User: The target is an SmpA / OmlA family protein from Chryseolinea, and the sequence may be just one domain of it. The binder is an antibody Fv, numbered straight along each chain.
Target sequence: MRTLPLIIGVFLAWNSVGQPMQDKHRPQFYDSTLNGLRLRDRASIERIMGITDNIVDHETEQTEIVNESGNQLLTMIFHPGDVINEFSEFKIEYNKERKLPKFRIYEKEFITGKGIRLGITKEQLLKTLGEPKEKKQDAWLYYYKQKNGLLYFGNYYFKDEMLDGFWFGEEYP
Starting heavy and light chains: VH: EVQLVESGGGLVQPGGSLRLSCAASGFTLRYKFMHWVRQAPGKGLEWLGEIYARFGITDYADSVKGRFTISADTSKNTAYLQMNSLRAEDTAVYYCAREEVLESGLVILYWGQGTLVTVSS VL: DIQMTQSPSSLSASVGDRVTITCRASQDIEDYLAWYQQKPGKAPKLLIYSASTLQSGVPSRFSGSGSGTDFTLTISSLQPEDFATYYCQQQDDDKYTFGQGTKVEIK

The two are predicted to dock like this:
């Protein structure tokens, strides 16, 4: 019989009550939220944006959203398996073409749960996410094959050593 | 009807280069991990590397890193292995293979029939 | 890279024999292990994945066990078509490394 000691307020909880410290398959770069929007979680999107049945453009299978000032563009992408409830990918870039999409979030900037946002340096990204799987000239690429069969990816694009765009998501390979 | 057909093998001199192709049919390469595996005559299987074709993201075995490059052209449904600075020990049958998600895991499930590369003066 | 060590490197057996092949990983790979069979001149064929799950179409005389670092492939009653080379492969990280192989020969 295994008994778990109850230690008040001093130790990290394991997965039954919290994240285990020894999750060797959960990488430092895993980042699943953006301003409270959660990948593959329609309820989080509806809670924050108040949008229900009309958020998906069935011709493009994506939804474009600008921040408060309109200078940043979020593209939420779904795949056929996610069409009912969920957007599986978030792509963030400066709104250089000055698009005027239907939707707006009243936030000053798009920022991930781990604090990634446009304009941070390569050094700041490295400290937050750790080493990428692959570094290309102007892009850092991450991926993680999850136990549930989903592929997590994170792609981070730079201009002048600053984060100029990024794209992260979960997909079925 | 998943098929993988390797081509481009042959005789090449040490220090030379060779590009192998893996033509895929029966599925769309874009959303798949593709792998390259080789087998020297009378020896075991050696994993060489992988690519996720959608983003061109790759990983390599230490033994070939820096000399071999994996790429994919999704418009042609084809993966490639570029081999540079070839050595006699690179003589092998080269397979391409496709990863699949099964009920409880990821696995290399589909294999081509291989193409022979001989590195000899 | 995660190293996979198979034992034995070769063995001789007769039809009807129980054959056991072991595979050891250099680190904990949970159950992310596959077994392949390869006959001369042919591509490998998947037998078992996730350490113990039998692939569709593979005879029930094949079984796999183990987790962590130590894994076993068992052929309960060797048949003439089972004379081949067997490989384990880890799938825990993105560098799907193989063991060196075990050749099963007719005695």
């Amino acid at each position: 019989m295994r008994t778990l000691p109850l230690i008040i307020g001093v130790f990290l909880a394991w997965n039954s009550v919290g994240q285990p410290m020894q999750d060797k398959h959960r990488p430092q770069f895993y980042d699943s939220t953006l301003n409270g929007l959660r990948l593959r979680d329609r309820a989080s999107i509806e809670r924050i944006m108040g949008i229900t049945d009309n958020i998906v453009d069935h011709e493009t299978e994506q939804t474009e959203i600008v921040n408060e000032s309109g200078n940043q563009l979020l593209t939420m992408i779904f795949h056929p398996g996610d069409v009912i409830n969920e957007f599986s990918e978030f792509k963030i870039e400066y709104n250089k073409e000055r698009k005027l999409p239907k939707f707006r979030i009243y936030e000053k900037e798009f920022i991930t749960g781990k604090g990634i946002r446009l304009g941070i340096t390569k050094e700041q990204l490295l400290k937050t996410l750790g080493e990428p799987k692959e570094k290309k000239q102007d892009a850092w690429l991450y991926y993680y094959k999850q136990k549930n069969g989903l592929l997590y990816f994170g792609n981070y694009y730079f201009k002048d050593e600053m984060l100029d765009g990024f794209w992260f998501g979960e997909e079925y390979p | 009807e998943v098929q993988l057909v390797e081509s481009g093998g042959g005789l090449v001199q040490p220090g030379g280069s060779l590009r192998l192709s893996c033509a895929a049919s029966g599925f769309t390469l874009r959303y798949k991990f593709m792998h390259w595996v080789r087998q020297a005559p009378g020896k075991g299987l050696e994993w060489l590397g992988e690519i996720y074709a959608r983003f061109g993201i790759t990983d390599y075995a230490d033994s070939v890193k820096g000399r071999f490059t994996i790429s994919a052209d999704t418009s042609k449904n084809t993966a490639y292995l570029q081999m540079n600075s070839l050595r006699a020990e690179d003589t092998a049958v080269y397979y391409c293979a496709r990863e699949e998600v099964l009920e409880s895991g990821l696995v290399i499930l589909y294999w081509g029939q291989g193409t022979l590369v001989t590195v000899s003066s | 890279d995660i190293q996979m060590t198979q034992s034995p490197s070769s063995l001789s057996a007769s039809v009807g024999d129980r054959v056991t092949i072991t595979c050891r990983a250099s680190q904990d790979i949970e159950d992310y292990l596959a077994w392949y069979q390869q006959k001369p001149g042919k591509a490998p064929k998947l037998l078992i994945y996730s350490a113990s799950t039998l692939q569709s179409g593979v005879p029930s005389r094949f079984s796999g066990s183990g987790s962590g670092t130590d894994f076993t492939l068992t052929i309960s009653s060797l048949q003439p078509e089972d004379f081949a080379t067997y490989y384990c492969q880890q799938q825990d990280d993105d560098k799907y490394t193989f063991g060196q192989g075990t050749k099963v020969e007719i005695k």
Nobody has measured binding here: the structures and the effects of each replacement alike are computed by a prediction model. Take the starting design as the first incumbent. What verdict would you give Y to E at heavy position 52, in CDR-H2, for binding the target?

Model: Unfavourable; predicted binding goes down, and the incumbent stays. In the incumbent, heavy Y52 packs against target L151 and E171 and also hydrogen-bonds to E171. The replacement, E52, still packs on L151, but its acid now sits close to the acid of E171. Repulsion between the two negative charges, in place of a hydrogen bond, is the likely reason.

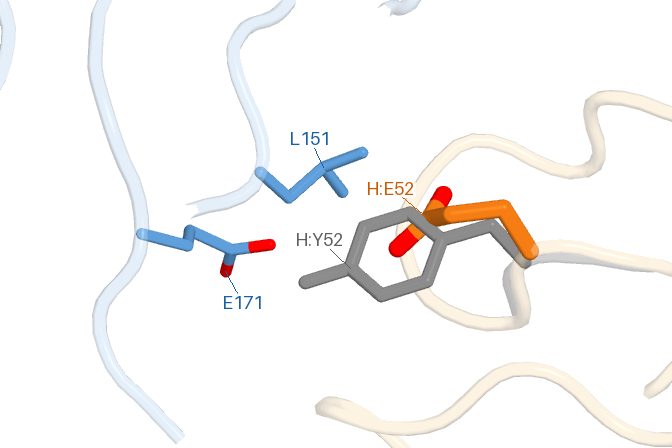
Y to E at heavy position 52, with the old side chain in gray, the new one in orange and target residues L151 and E171 in blue. Here and below, any dashes link polar atoms that lie close in one sampled model; a bond that most other predictions lack is treated as absent in the text.

User: The next round pairs two replacements: K to Y at heavy position 32, in CDR-H1, and D to F at light position 92, in CDR-L3. Is the pair expected to increase the affinity of the binder for the target?

Model: No; a decrease is expected, so the incumbent is unchanged. Heavy K32 packs on target P173, and light D92 hydrogen-bonds to H25. Neither Y32 nor F92 keeps a steady contact with the target. Elsewhere, light D31 gains a salt bridge with K147, while heavy I57 loses its packing on L141 and heavy D59 loses both its packing and its salt bridge with K133. F92 cannot replace the side-chain hydrogen bond of an acid, which may contribute, but the round doesn't show how much of the decline belongs to either replacement.

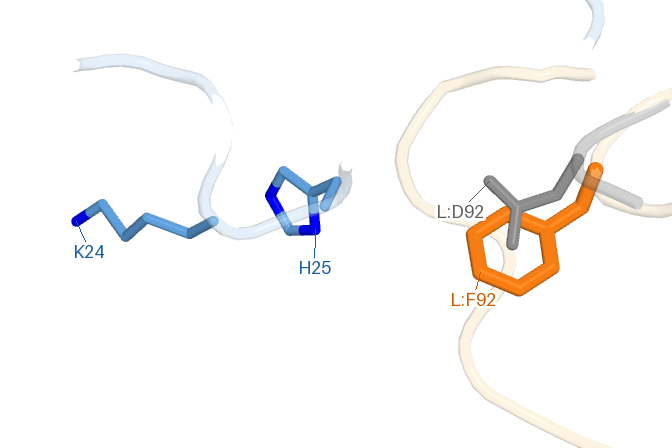
D to F at light position 92, shown with target residues K24 and H25.

User: Does D to T at light position 94, also in CDR-L3, render the binder less effective at binding the target?

Model: Yes, less effective, according to the prediction; the incumbent holds. Light D94 packs on target K133 and Y143 and forms a salt bridge with K133. T94 keeps the packing on both and hydrogen-bonds to K133, but it carries no charge. Losing the attraction between opposite charges probably costs more than the hydrogen bond returns.

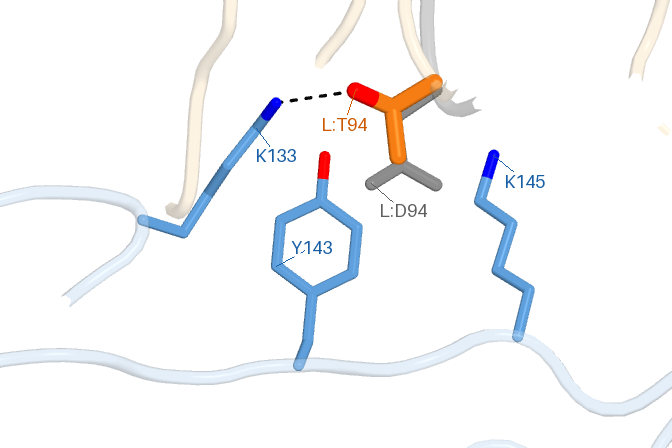
D to T at light position 94, with target residues K133, Y143 and K145.

User: Would the variant with T to H at heavy position 58, in CDR-H2, be a stronger or a weaker candidate for binding the target?

Model: Neither; it is predicted to be about equivalent, and the incumbent is kept. Heavy T58 hydrogen-bonds to target E134 through its backbone and through its side chain. H58 does both as well. Since both side chains are polar and can hydrogen-bond, a flat result is plausible, and the larger ring earns no additional contact.

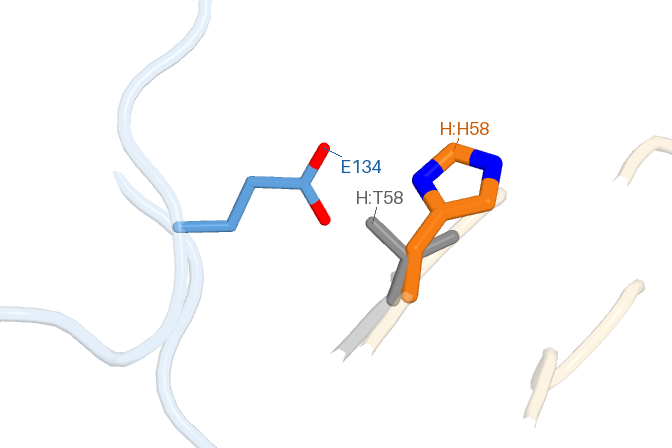
T to H at heavy position 58, beside target residue E134.

User: Would I to E at light position 29, in CDR-L1, disrupt binding to the target?

Model: Yes, binding is predicted to be badly disrupted, a large drop; the incumbent remains. Yet light I29 has no steady contact with the target, and neither does E29. The changes lie elsewhere: light D93 gains a salt bridge with K133, heavy D59 loses its packing and salt bridge there, and light D94 no longer packs on that lysine. These shifts don't clearly account for so large a fall. Putting a charge where an apolar side chain was may disturb the loop itself, though that is only an inference.

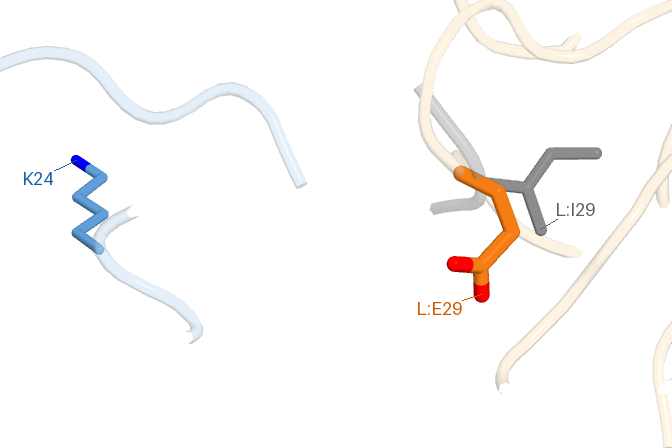
I to E at light position 29, with target residue K24.

User: Does binding survive E to Q at light position 30, the neighbouring residue, intact?

Model: Yes, intact: predicted binding is about the same, and the incumbent is not replaced. Light E30 hydrogen-bonds to target H25, and so does Q30. The two side chains are similar in size, so the hydrogen bond apparently doesn't depend on the negative charge. Light D31 also gains a salt bridge with K147, without any clear predicted benefit.

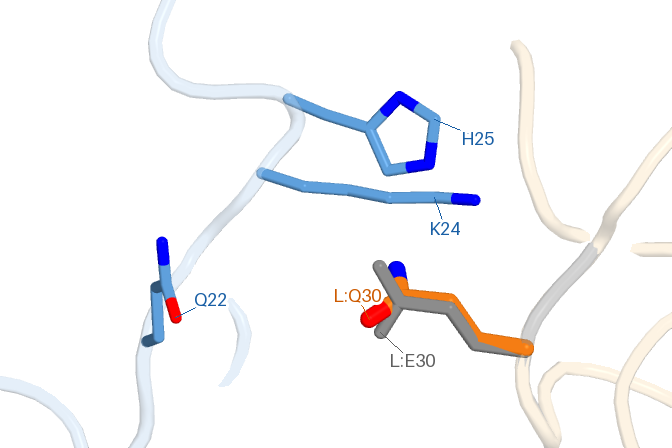
E to Q at light position 30, the old binder laid onto the new pose, with target residues Q22, K24 and H25.

User: What verdict would you give F to M at heavy position 55, in CDR-H2, for binding the target?

Model: Unfavourable; binding is predicted to go down, and the incumbent stands. Heavy F55 packs on target F153 and W167. M55 still packs on both, and its backbone adds a hydrogen bond to N155. Nearby, heavy Y52 gains packing on P173, heavy D59 gains a hydrogen bond to Y143, and light D31 pairs with K147. Against that, heavy I57 loses L141 and heavy D59 loses its packing and salt bridge with K133. An aromatic ring may simply suit F153 and W167 better than a flexible chain does.

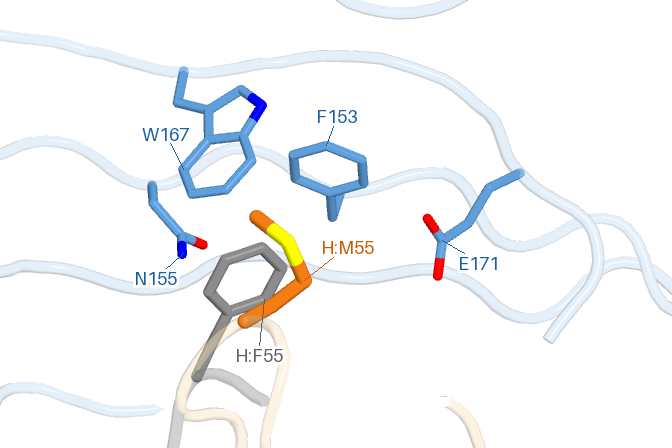
F to M at heavy position 55, among target residues F153, N155, W167 and E171.

User: Back to light position 94, this time D to Y. Is it expected to increase the affinity of the binder for the target?

Model: No; a large decrease is expected, and the incumbent stays in place. Light D94 has its salt bridge with target K133 and packs on K133 and Y143. Y94 gives up all of that and packs on Y144 instead. As with T at this position, the negative charge facing K133 is gone, and here the packing on K133 goes too, which fits the heavier predicted loss.

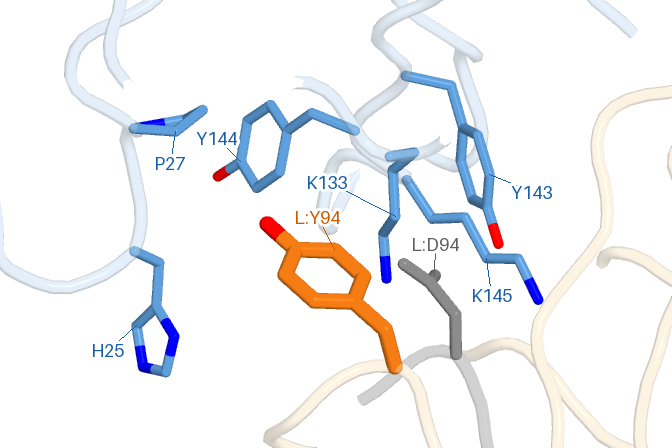
D to Y at light position 94, with target residues H25, P27, K133, Y143, Y144 and K145.

User: Does Y to N at heavy position 31, in CDR-H1, render the binder less effective at binding the target?

Model: No; it is predicted to be equally effective, and the incumbent carries on. Heavy Y31 only grazes target E171 and P173. N31 makes similarly light contact with those two and with Y172. With so little contact at stake, swapping a large aromatic side chain for a small polar one probably has little to change.

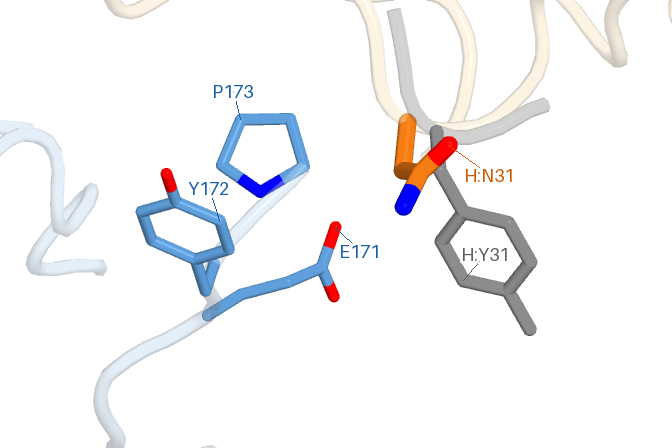
Y to N at heavy position 31, near target residues E171, Y172 and P173.

User: Another pair: R to D at heavy position 54, in CDR-H2, and V to Y at heavy position 101, in CDR-H3. Would that variant be a stronger or a weaker candidate for binding the target?

Model: Much weaker, by the prediction; the incumbent is retained. Heavy R54 forms salt bridges with target E89 and E171, and heavy V101 packs on G149 and P173. With both replaced, the model cannot place the binder on the target with any confidence, so there are no new contacts to read. D54 would set a negative charge against two acids, a likely source of trouble, but the share owed to Y101 is unknown.

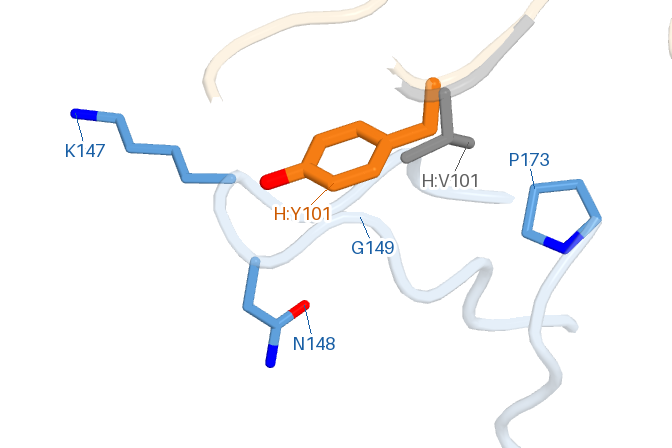
V to Y at heavy position 101, the variant laid onto the earlier design's pose, with target residues K147, N148, G149 and P173.

User: Would I to V at heavy position 57, in CDR-H2, disrupt binding to the target?

Model: No, it is predicted to enhance binding, and this variant becomes the new incumbent. Heavy I57 packs on target L141 and Y143. V57 keeps both and adds packing on K133. The slightly smaller side chain is still apolar and branched, and it may fit this patch a little more comfortably.

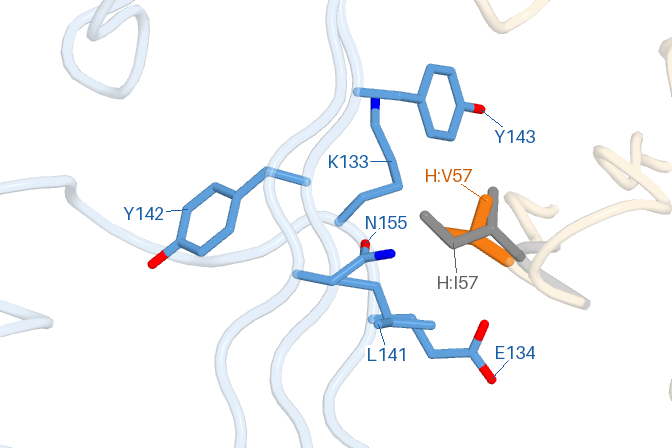
I to V at heavy position 57, with target residues K133, E134, L141, Y142, Y143 and N155.

User: On that new incumbent, take two replacements together: Y to N at heavy position 31, seen earlier, and L to F at heavy position 106, in CDR-H3. Does binding survive them intact?

Model: Yes, and it is predicted to improve; the pair is carried forward as the incumbent. Heavy N31 again touches target E171, Y172 and P173 only lightly. Heavy L106 packs on K145 alone, whereas F106 packs on K145, G149 and P173. The larger aromatic side chain covers more of the target, which probably helps. Y to N looked neutral alone on the earlier incumbent, so F106 is the likelier source of the gain, but it has not been isolated.

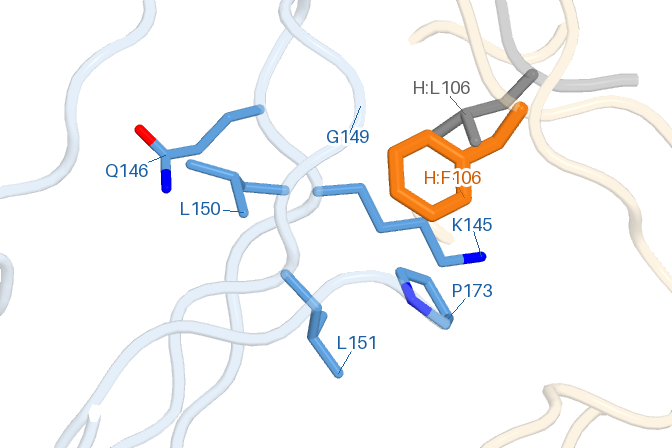
L to F at heavy position 106, with target residues K145, Q146, G149, L150, L151 and P173.

User: What verdict would you give F to I at heavy position 33, in CDR-H1, for binding the target?

Model: Favourable; predicted binding goes up, and this becomes the incumbent. Heavy F33 packs on target Y143, K145 and L151, and I33 packs on the same three. Around it, heavy N31 gains packing on P173, heavy Y52 on Y143 and heavy F106 on L150. In exchange, heavy Y52 stops packing on E171, light E30 loses its hydrogen bond to H25, and light D94 no longer packs on Y143. A smaller apolar side chain may let its neighbours settle closer to the target.

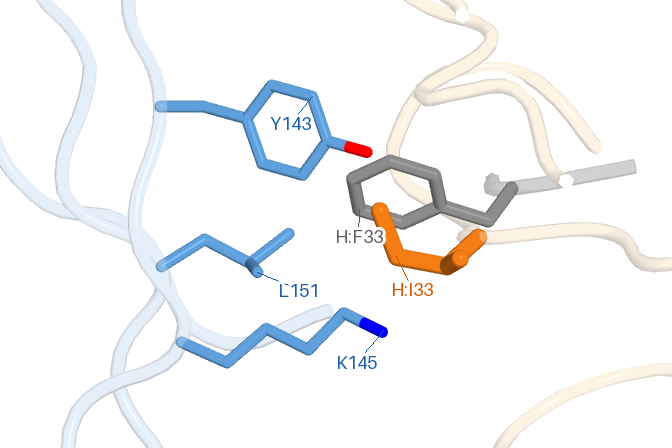
F to I at heavy position 33, with target residues Y143, K145 and L151.

User: Is G to A at heavy position 56, in CDR-H2, expected to increase the affinity of the binder for the target?

Model: No; no clear change is expected, and the incumbent stays. The backbone of heavy G56 hydrogen-bonds to target K136, and the backbone of A56 does the same. Since the contact doesn't use the side chain, one small added methyl group plausibly matters little. Light E30 also gains a salt bridge with K24, with no evident predicted benefit.

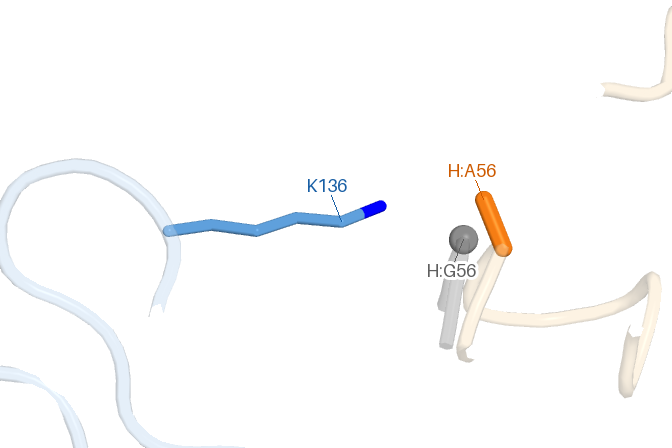
G to A at heavy position 56, beside target residue K136.

User: One more pair: F to G at heavy position 106, and Y to I at light position 96, in CDR-L3. Does it render the binder less effective at binding the target?

Model: Yes, less effective, as predicted; the incumbent is not displaced. Heavy F106 now packs on target K145, G149, L150, L151 and P173, and light Y96 hydrogen-bonds to K145. G106 and I96 hold no steady contact. Glycine has no side chain to pack and isoleucine's cannot hydrogen-bond, so both losses may count, but the round cannot divide them.

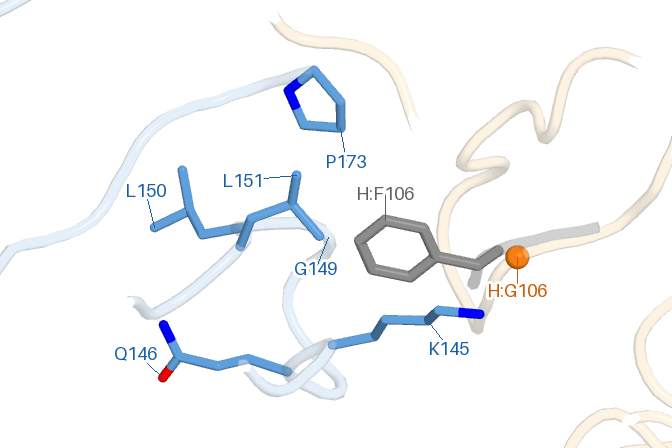
F to G at heavy position 106, with target residues K145, Q146, G149, L150, L151 and P173.

User: Which design is the overall best, then?

Model: The incumbent holding Y31N, F33I, I57V and L106F, all in the heavy chain. It is predicted to be far better than the starting design, with a confidently modelled interface.
Best design, heavy and light chains: VH: EVQLVESGGGLVQPGGSLRLSCAASGFTLRNKIMHWVRQAPGKGLEWLGEIYARFGVTDYADSVKGRFTISADTSKNTAYLQMNSLRAEDTAVYYCAREEVLESGFVILYWGQGTLVTVSS VL: DIQMTQSPSSLSASVGDRVTITCRASQDIEDYLAWYQQKPGKAPKLLIYSASTLQSGVPSRFSGSGSGTDFTLTISSLQPEDFATYYCQQQDDDKYTFGQGTKVEIK

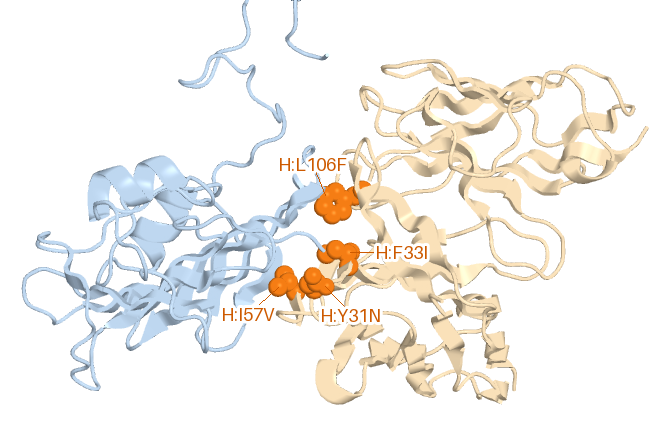
The whole complex, target in pale blue and binder in pale orange, with the side chains that differ from the start as orange spheres.

User: What does this target want from a binder?

Model: The predictions favor matching its charges and covering its apolar surface. Target K133 wants an acid at light position 94: T is predicted to be worse and Y far worse. Near E89 and E171, they favor avoiding acids: E at heavy 52 is unfavourable, and D at heavy 54 belongs to a failed pair, so keeping R54 is sensible though not separately proven.

For the apolar surface, they favor an aromatic ring at heavy 55 against F153 and W167, and compact, branched side chains at heavy 57 (V over I) and heavy 33 (I over F). At heavy 106, a large aromatic side chain reaching K145, G149, L150, L151 and P173 looks valuable, though both tests there came with a second replacement.

Some positions look tolerant: N at heavy 31, H at heavy 58, A at heavy 56 and Q at light 30 are all roughly neutral alone. Light 29 is a warning that a residue without target contact can still matter; a charge there is best avoided. Heavy E50 and E99, which pair with K145, are untested, so keeping them is the cautious choice. Finally, an extra salt bridge is no guarantee: light D31 gains one with K147 in several rounds, none of them predicted to improve binding.